Sequence edits to a minibinder against a Xanthomonadaceae head decoration protein

The target is a head decoration protein from Xanthomonadaceae, or possibly one domain of it.

Target sequence: MKSTPITATAFKTGNSPFLRGGSATFSNLSASAATLQGSDTEAGTYTTLATLPATSQTEVQNLPQWIKLSAAGTVYALAG

Starting binder sequence: SSAEREAEKKVKKAIKKLEKSDDEDAREMAKHVKKAFDEILAAAGGMSEKELMRQLRFLYNTAMDFLNN

The two are predicted to dock like this:
Amino acid sequence: MKSTPITATAFKTGNSPFLRGGSATFSNLSASAATLQGSDTEAGTYTTLATLPATSQTEVQNLPQWIKLSAAGTVYALAG
Amino acid sequence: SSAEREAEKKVKKAIKKLEKSDDEDAREMAKHVKKAFDEILAAAGGMSEKELMRQLRFLYNTAMDFLNN
């Protein structure tokens, strides 16, 4: 397992070894910026955690229990 | 430019290597890199050569990191 894909569907951070530590590096492979959102609950209000610039990696700390993208994209959490 | 074409060829080859890998994670990553590559090429007319080269190198390095890990 080398990565965890992040999509517009909410994902529980505790389900991934890359995310359960409360921080991760996100690689945005798309030519467009992506917006990472989070919530303490699955059905709760999602707020912006970070903007992930195009074709770059961004470290995000203090991840809540649930994360998603604001729209479909090509983002994954990296090992390490 | 010649450098851009060479970088495009390198990304294409890396994608093919990922697609043929015995590692399921590498084959899944090939799908992501290929999608990103197509998006970069579609947007190429609207970006500078420096930015295009940066993006192509990013994809190449991402693919090679998966192949080498």
């Amino acid at each position: 397992m080398k990565s965890t894909p992040i999509t517009a569907t909410a994902f529980k951070t505790g389900n991934s070894p890359f995310l359960r530590g409360g921080s991760a590096t996100f690689s945005n492979l798309s030519a467009s910026a992506a917006t990472l959102q989070g919530s303490d609950t699955e059905a709760g209000t999602y707020t912006t955690l970070a903007t992930l610039p195009a074709t770059s990696q961004t470290e995000v700390q203090n991840l809540p229990q649930w994360i998603k993208l604001s729209a479909a994209g090509t983002v994954y959490a990296l090992a390490g | 430019s010649s450098a851009e074409r060479e970088a495009e060829k390198k990304v294409k080859k890396a994608i093919k290597k990922l697609e043929k890998s015995d590692d399921e994670d590498a084959r899944e990553m090939a799908k992501h890199v290929k999608k990103a590559f197509d998006e970069i090429l579609a947007a190429a007319g609207g970006m500078s050569e420096k930015e295009l080269m940066r993006q192509l190198r990013f994809l190449y390095n991402t693919a090679m990191d998966f192949l080498n890990n």

All structures and binding outcomes described here come from computation, and none has been measured.

The first candidate carries L59->V, in helix 3 of the binder, and is predicted to be neutral. L59 only grazes target L29, and the shorter valine makes no lasting contact with the target. That marginal touch appears dispensable when the replacement is still hydrophobic. The starting sequence remains the working design.

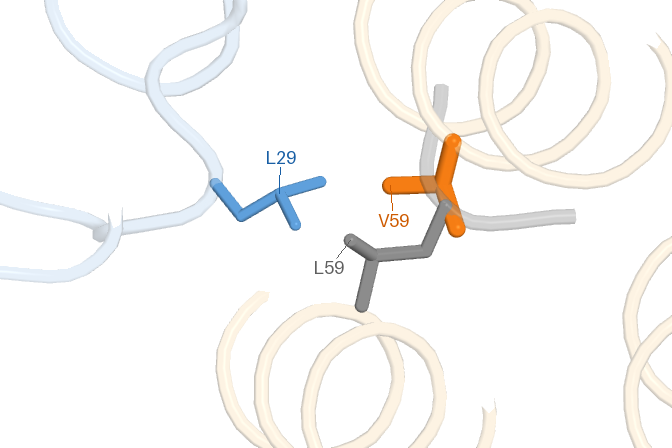
Close-up of L59->V near target L29, with the old side chain in gray, the new one in orange and target residues in blue. In every panel, a dashed line is a polar contact in that particular model; the discussion ignores those that don't recur across predictions.

V33->K, in binder helix 2, is expected to reduce affinity. V33 has no persistent contact with the target, yet with lysine the model cannot place the binder reliably. Lost contacts do not explain this, although a long, charged side chain may fit poorly where a small hydrophobic one sat. Valine stays.

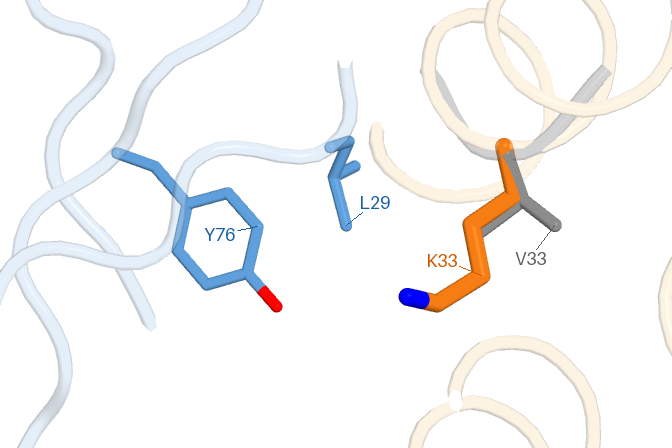
V33->K with target L29 and Y76, the variant superimposed on the earlier design's pose.

With F58->Q, in helix 3, the binder is predicted to bind more weakly. The phenylalanine ring lies against target L29 and the strand residues T55, S56 and Q57, whereas the glutamine variant has no well-defined binding mode. A flexible polar amide is probably a poor substitute for a flat, nonpolar ring across this surface. The edit is dropped.

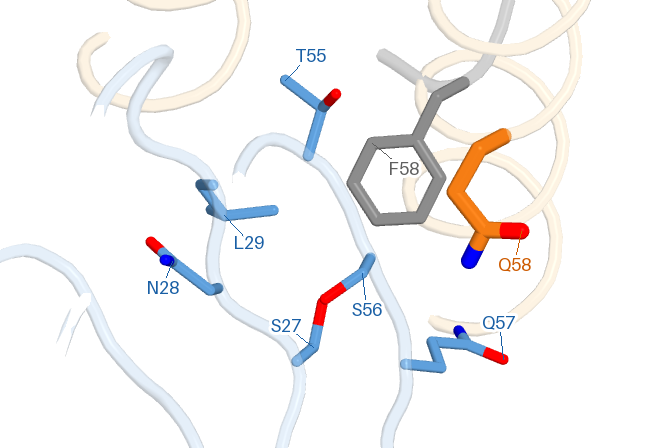
F58->Q with target S27, N28, L29, T55, S56 and Q57.

Q55->E, also in helix 3, makes the candidate less likely to bind, by the model. Binder Q55 rests against target T55, and with glutamate the placement of the binder becomes uncertain. The two side chains are nearly the same shape, so the likely cause is the added negative charge or the loss of the amide's hydrogen-bond donor. Glutamine is retained.

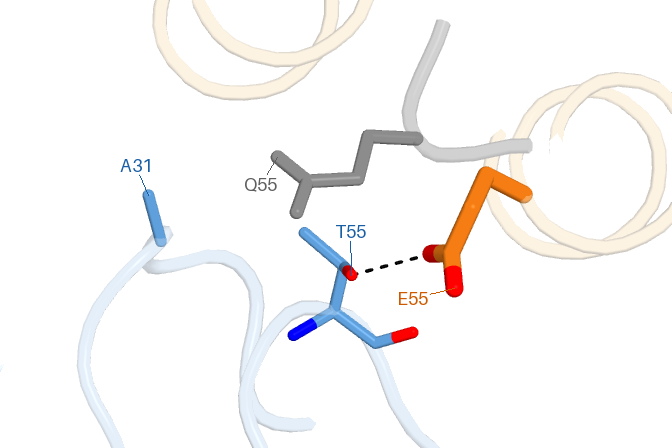
Binder edit Q55->E with target A31 and T55.

E39->F, in helix 2, is expected to enhance affinity greatly. The glutamate only brushes target A31, while the phenylalanine settles against target S30, A31 and T55. Elsewhere, binder D65 gains contact with target G80. These small target side chains offer no positive charge to pair with a carboxylate, but plausibly leave room for a ring to cover their nonpolar surfaces. This candidate becomes the working design.

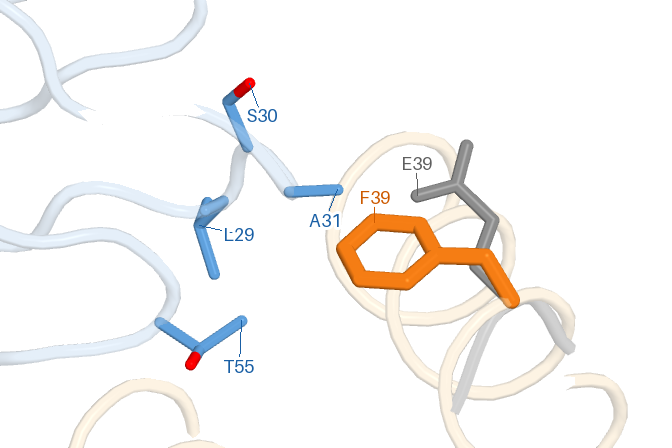
E39->F with target L29, S30, A31 and T55, the old binder superimposed on the new pose.

The next candidate, F58->W, is predicted to be strongly deleterious. Tryptophan keeps the phenylalanine's contacts with target S27, L29, T55, S56 and Q57, reaches N28, and hydrogen-bonds to S27 and the S56 backbone. Binder M29, Q55 and D65 also gain interactions. However, binder R54 loses its hydrogen bonds to target T55, and binder F39 loses touch with target S30. The larger ring may shift the binder enough to spoil interactions worth more than those it adds. F58 is kept.

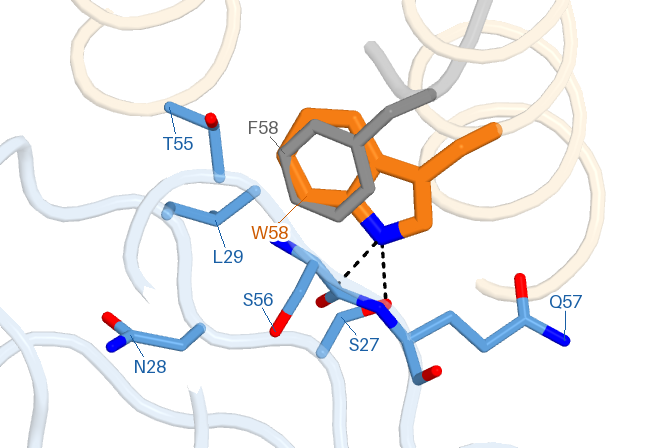
F58->W with target S27, N28, L29, T55, S56 and Q57.

D25->E, in helix 2, is predicted to make the binder bind more tightly. The aspartate has no regular partner on the target, whereas the glutamate hydrogen-bonds to the backbone of target K2. One extra methylene seems to give the same acidic group enough reach to meet the target's N-terminal segment. The edit joins F39 in the working design.

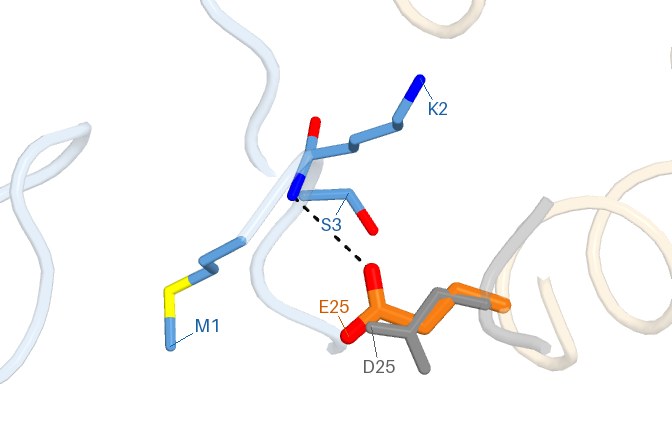
D25->E with target M1, K2 and S3.

A candidate with F58->L is much less likely to bind, by the model. In place of the ring's contacts with target S27, L29 and T55 through Q57, the prediction offers no dependable arrangement of the complex. Leucine is hydrophobic but smaller and branched, which suggests that this site needs the shape of phenylalanine as well as its nonpolar character. The working design is unchanged.

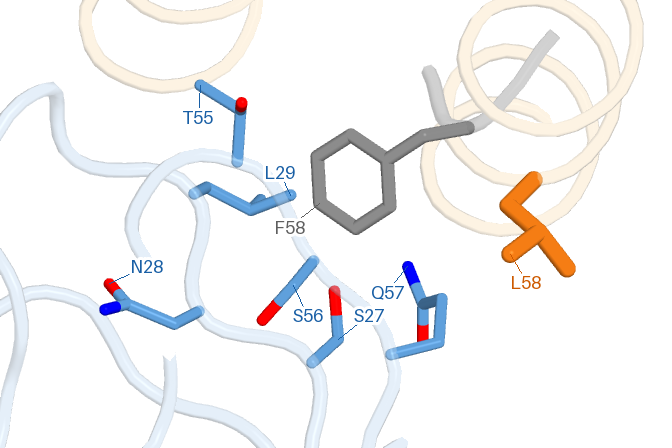
F58->L with target S27, N28, L29, T55, S56 and Q57.

At the binder's C terminus, N69->A is predicted to be beneficial. The asparagine makes only glancing contact with target K2, F18 and A79. Alanine sits against K2 and hydrogen-bonds to it through its own backbone. Since that bond needs no polar side chain, the smaller residue may simply let the chain end approach more closely. A69 is carried forward.

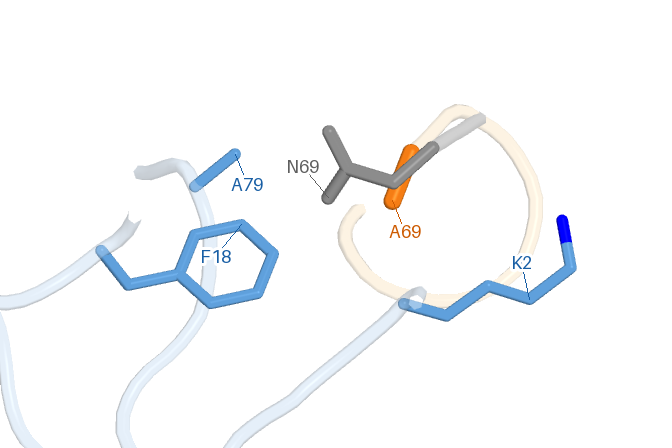
N69->A with target K2, F18 and A79.

F66->H, in helix 3, is expected to reduce affinity sharply. F66 lies against target K2, S3 and L78, and the histidine variant cannot be positioned with confidence. Histidine keeps a ring, but a smaller and more polar one, probably less suited to the target's leucine and the aliphatic stem of its lysine. The edit is not adopted.

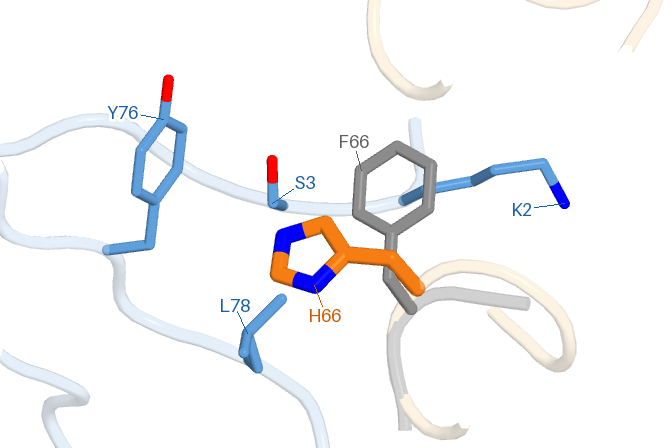
F66->H with target K2, S3, Y76 and L78, the variant superimposed on the earlier design's pose.

The candidate combining F58->V and F66->Y is predicted to bind far more weakly. Binder F58 normally covers target S27, L29 and T55 through Q57, and binder F66 meets target K2, S3 and L78, but the double variant finds no settled orientation. Valine removes one ring and tyrosine adds a hydroxyl to the other. The earlier results at position 58 make valine a plausible cause, but the two effects cannot be separated. Both phenylalanines stay.

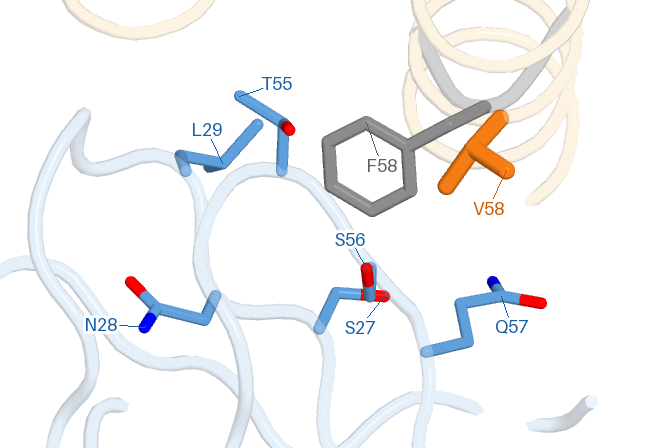
F58->V with target S27, N28, L29, T55, S56 and Q57, the variant superimposed on the earlier design's pose.

Together, M29->F and A36->Y in helix 2 are predicted to be highly deleterious. Binder F29 keeps the methionine's contact with target Y76 and adds target L29. Binder Y36 reaches target L29, S30, A31 and T55, where alanine only skimmed L29. Meanwhile, binder F39 loses S30 and T55. The tyrosine may compete for the patch that F39 already occupies, though neither edit is tested alone. Neither is carried forward.

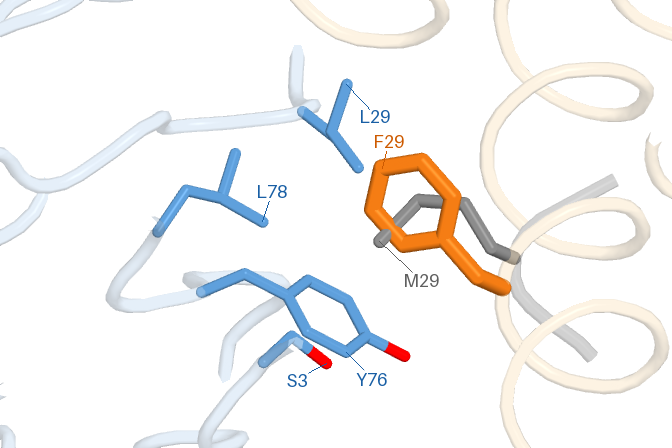
Binder edit M29->F with target S3, L29, Y76 and L78.

R54->I, in helix 3, is expected to reduce affinity substantially. Arginine hydrogen-bonds to target T55, including its backbone, and to S56, while isoleucine makes no sustained target contact. Binder H32 gains target L29, but the binder also loses the bonds from E25 to the target K2 backbone and from D65 to target Q57, along with the contact between F39 and target S30. The long, hydrogen-bonding arginine may therefore help hold the whole interface in register. It is retained.

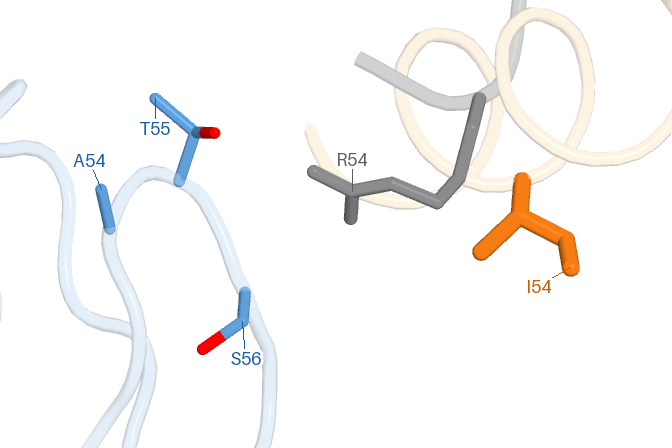
Binder edit R54->I with target A54, T55 and S56.

With D65->Q in helix 3 and A69->N at the C terminus, the candidate is more likely to bind, by the model. Q65 preserves the aspartate's hydrogen bond to target Q57 and trades contact with target G80 for L78. The restored N69 keeps the alanine's interactions with target K2, adds hydrogen bonds to the backbones of K2 and L78, and touches F18.

This candidate differs only at position 65 from the earlier working design that had N69, and it is predicted to surpass the alanine version that replaced that design. Glutamine is thus beneficial alongside N69, perhaps because a longer, neutral side chain suits L78 and lets the terminus seat better. Its effect alongside alanine is untested. Both edits enter the working design.

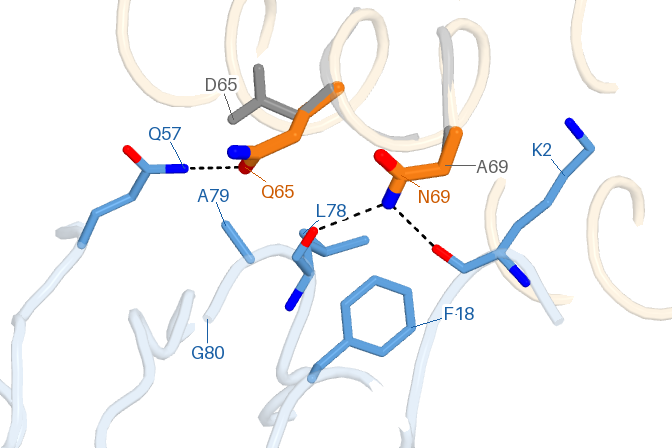
D65->Q and A69->N with target K2, F18, Q57, L78, A79 and G80.

H32->Y, in helix 2, leaves the binder much less likely to bind, by the model. Histidine contacts target T74 and Y76 and hydrogen-bonds to Y76, whereas tyrosine keeps only T74. Binder N69 also loses target F18 and its bond to the L78 backbone, and a salt bridge gained between binder D23 and target K2 does not compensate. The compact imidazole seems to fit beside Y76 in a way the longer phenol cannot. Histidine stays.

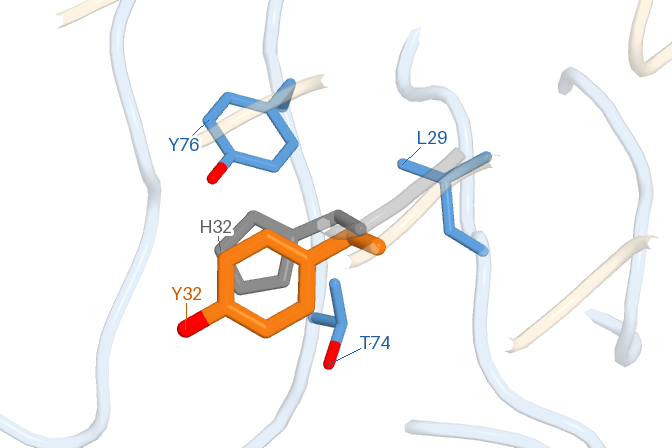
H32->Y with target L29, T74 and Y76.

The edit I40->P, in helix 2, is predicted to be deleterious. Isoleucine leans on target T55, and proline does not maintain any target contact. Proline also lacks the backbone NH used in helical hydrogen bonding, so it may distort the helix right beside binder F39. The edit is set aside.

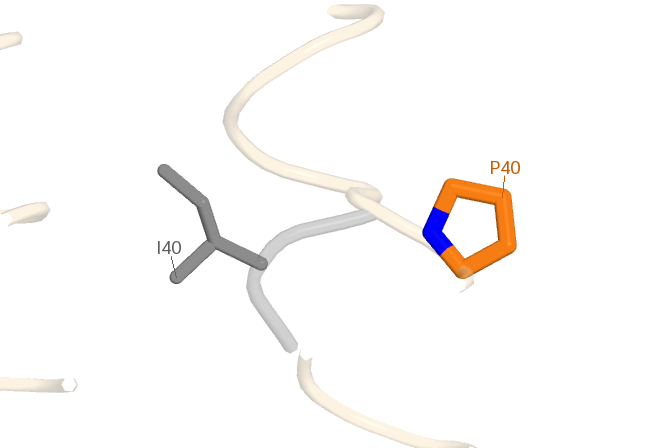
I40->P, the old binder superimposed on the new pose, with no target residue close enough to be drawn.

A candidate carrying L59->S is predicted to bind much more weakly. The leucine has only slight contact with target L29, yet the serine variant yields no trustworthy model of the complex. Because valine was neutral in the starting design, that contact is an unlikely explanation. A hydrophobic residue here may instead support the binder's own fold next to F58. L59 is kept.

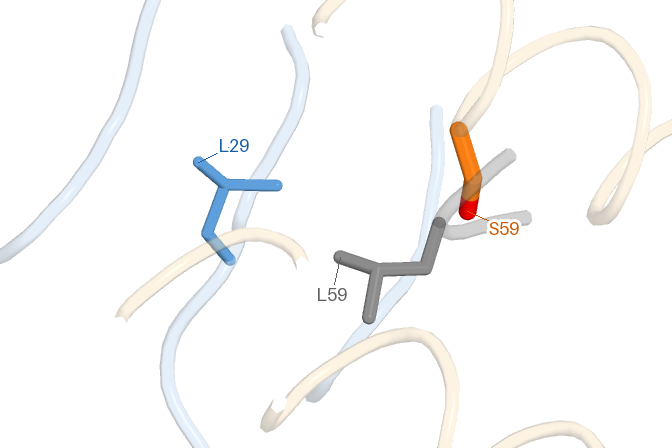
L59->S with target L29.

D23->E, in the loop before helix 2, is expected to leave affinity essentially unchanged. The aspartate formed a salt bridge with target K2 in the starting design but now scarcely reaches it. Glutamate makes fuller contact with K2, and binder E25 also comes to rest against that lysine. These extra contacts appear to add little at a residue already engaged by binder E25, F66 and N69. The working design keeps D23.

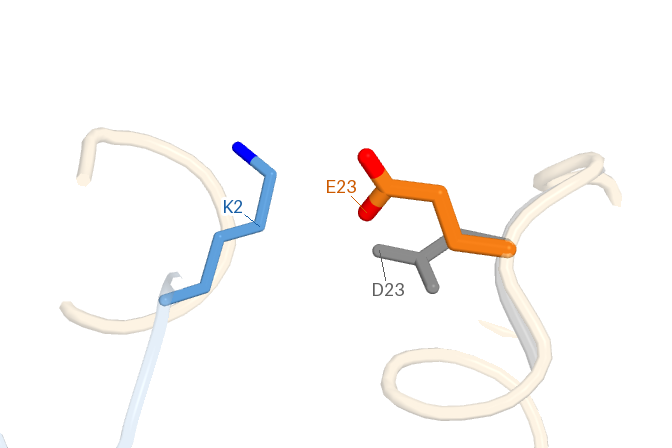
D23->E with target K2.

For F66->Q, the model expects a large reduction in affinity. Glutamine still touches target K2 and hydrogen-bonds to S3, but loses the ring's contact with L78. Binder V33 gains target L29, while binder H32 loses its bond to target Y76 and binder F39 loses target S30 and T55. As with histidine, a more polar residue seems unable to replace the nonpolar surface at position 66. Phenylalanine is retained.

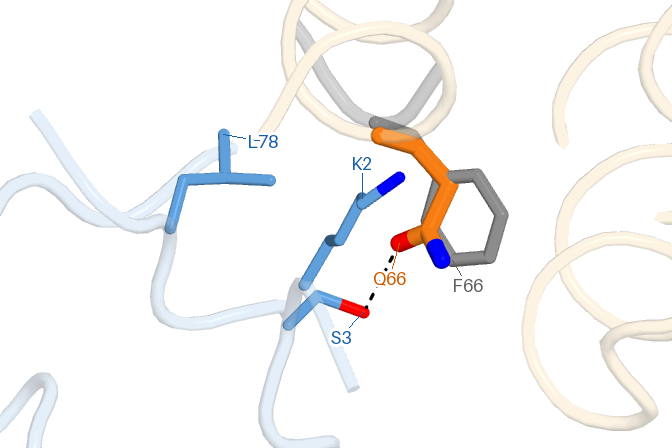
F66->Q with target K2, S3 and L78.

The best design overall is the candidate made by D65->Q and A69->N. With position 69 back to asparagine, it differs from the start by D25->E, E39->F and D65->Q. Its interface is modelled with confidence, and it is predicted to bind far more tightly than the starting design.

Final binder sequence: SSAEREAEKKVKKAIKKLEKSDDEEAREMAKHVKKAFDFILAAAGGMSEKELMRQLRFLYNTAMQFLNN

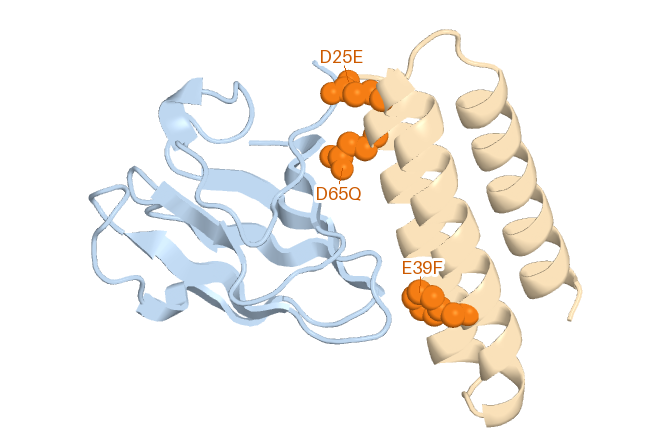
The whole final complex, with the target in pale blue, the binder in pale orange and the side chains that differ from the start as orange spheres.

Against this target, the predictions favor an interface built on three binder phenylalanines. F39 covers target L29, S30, A31 and T55, F58 spans target S27 through L29 and T55 through Q57, and F66 meets target K2, S3 and L78. Position 58 appears especially selective, since larger, smaller and polar replacements are all predicted to weaken binding.

Around these rings, the predictions favor polar side chains with the reach to form particular hydrogen bonds. These are arginine at 54 for target T55 and S56, histidine at 32 for target Y76, glutamate at 25 for the target K2 backbone, and glutamine at 65 for target Q57. Asparagine at 69 ties into the target K2 and L78 backbones when Q65 is present, while alanine is preferred alongside D65. Binder I40 and a neutral Q55 both lie against target T55, and positions 33 and 59 seem best kept hydrophobic despite little direct contact.

The predictions disfavor polar replacements for F66, lysine at 33, glutamate at 55, proline at 40, and tyrosine at 32. They also disfavor the paired aromatic edits at 29 and 36, where added contacts come with the loss of existing ones.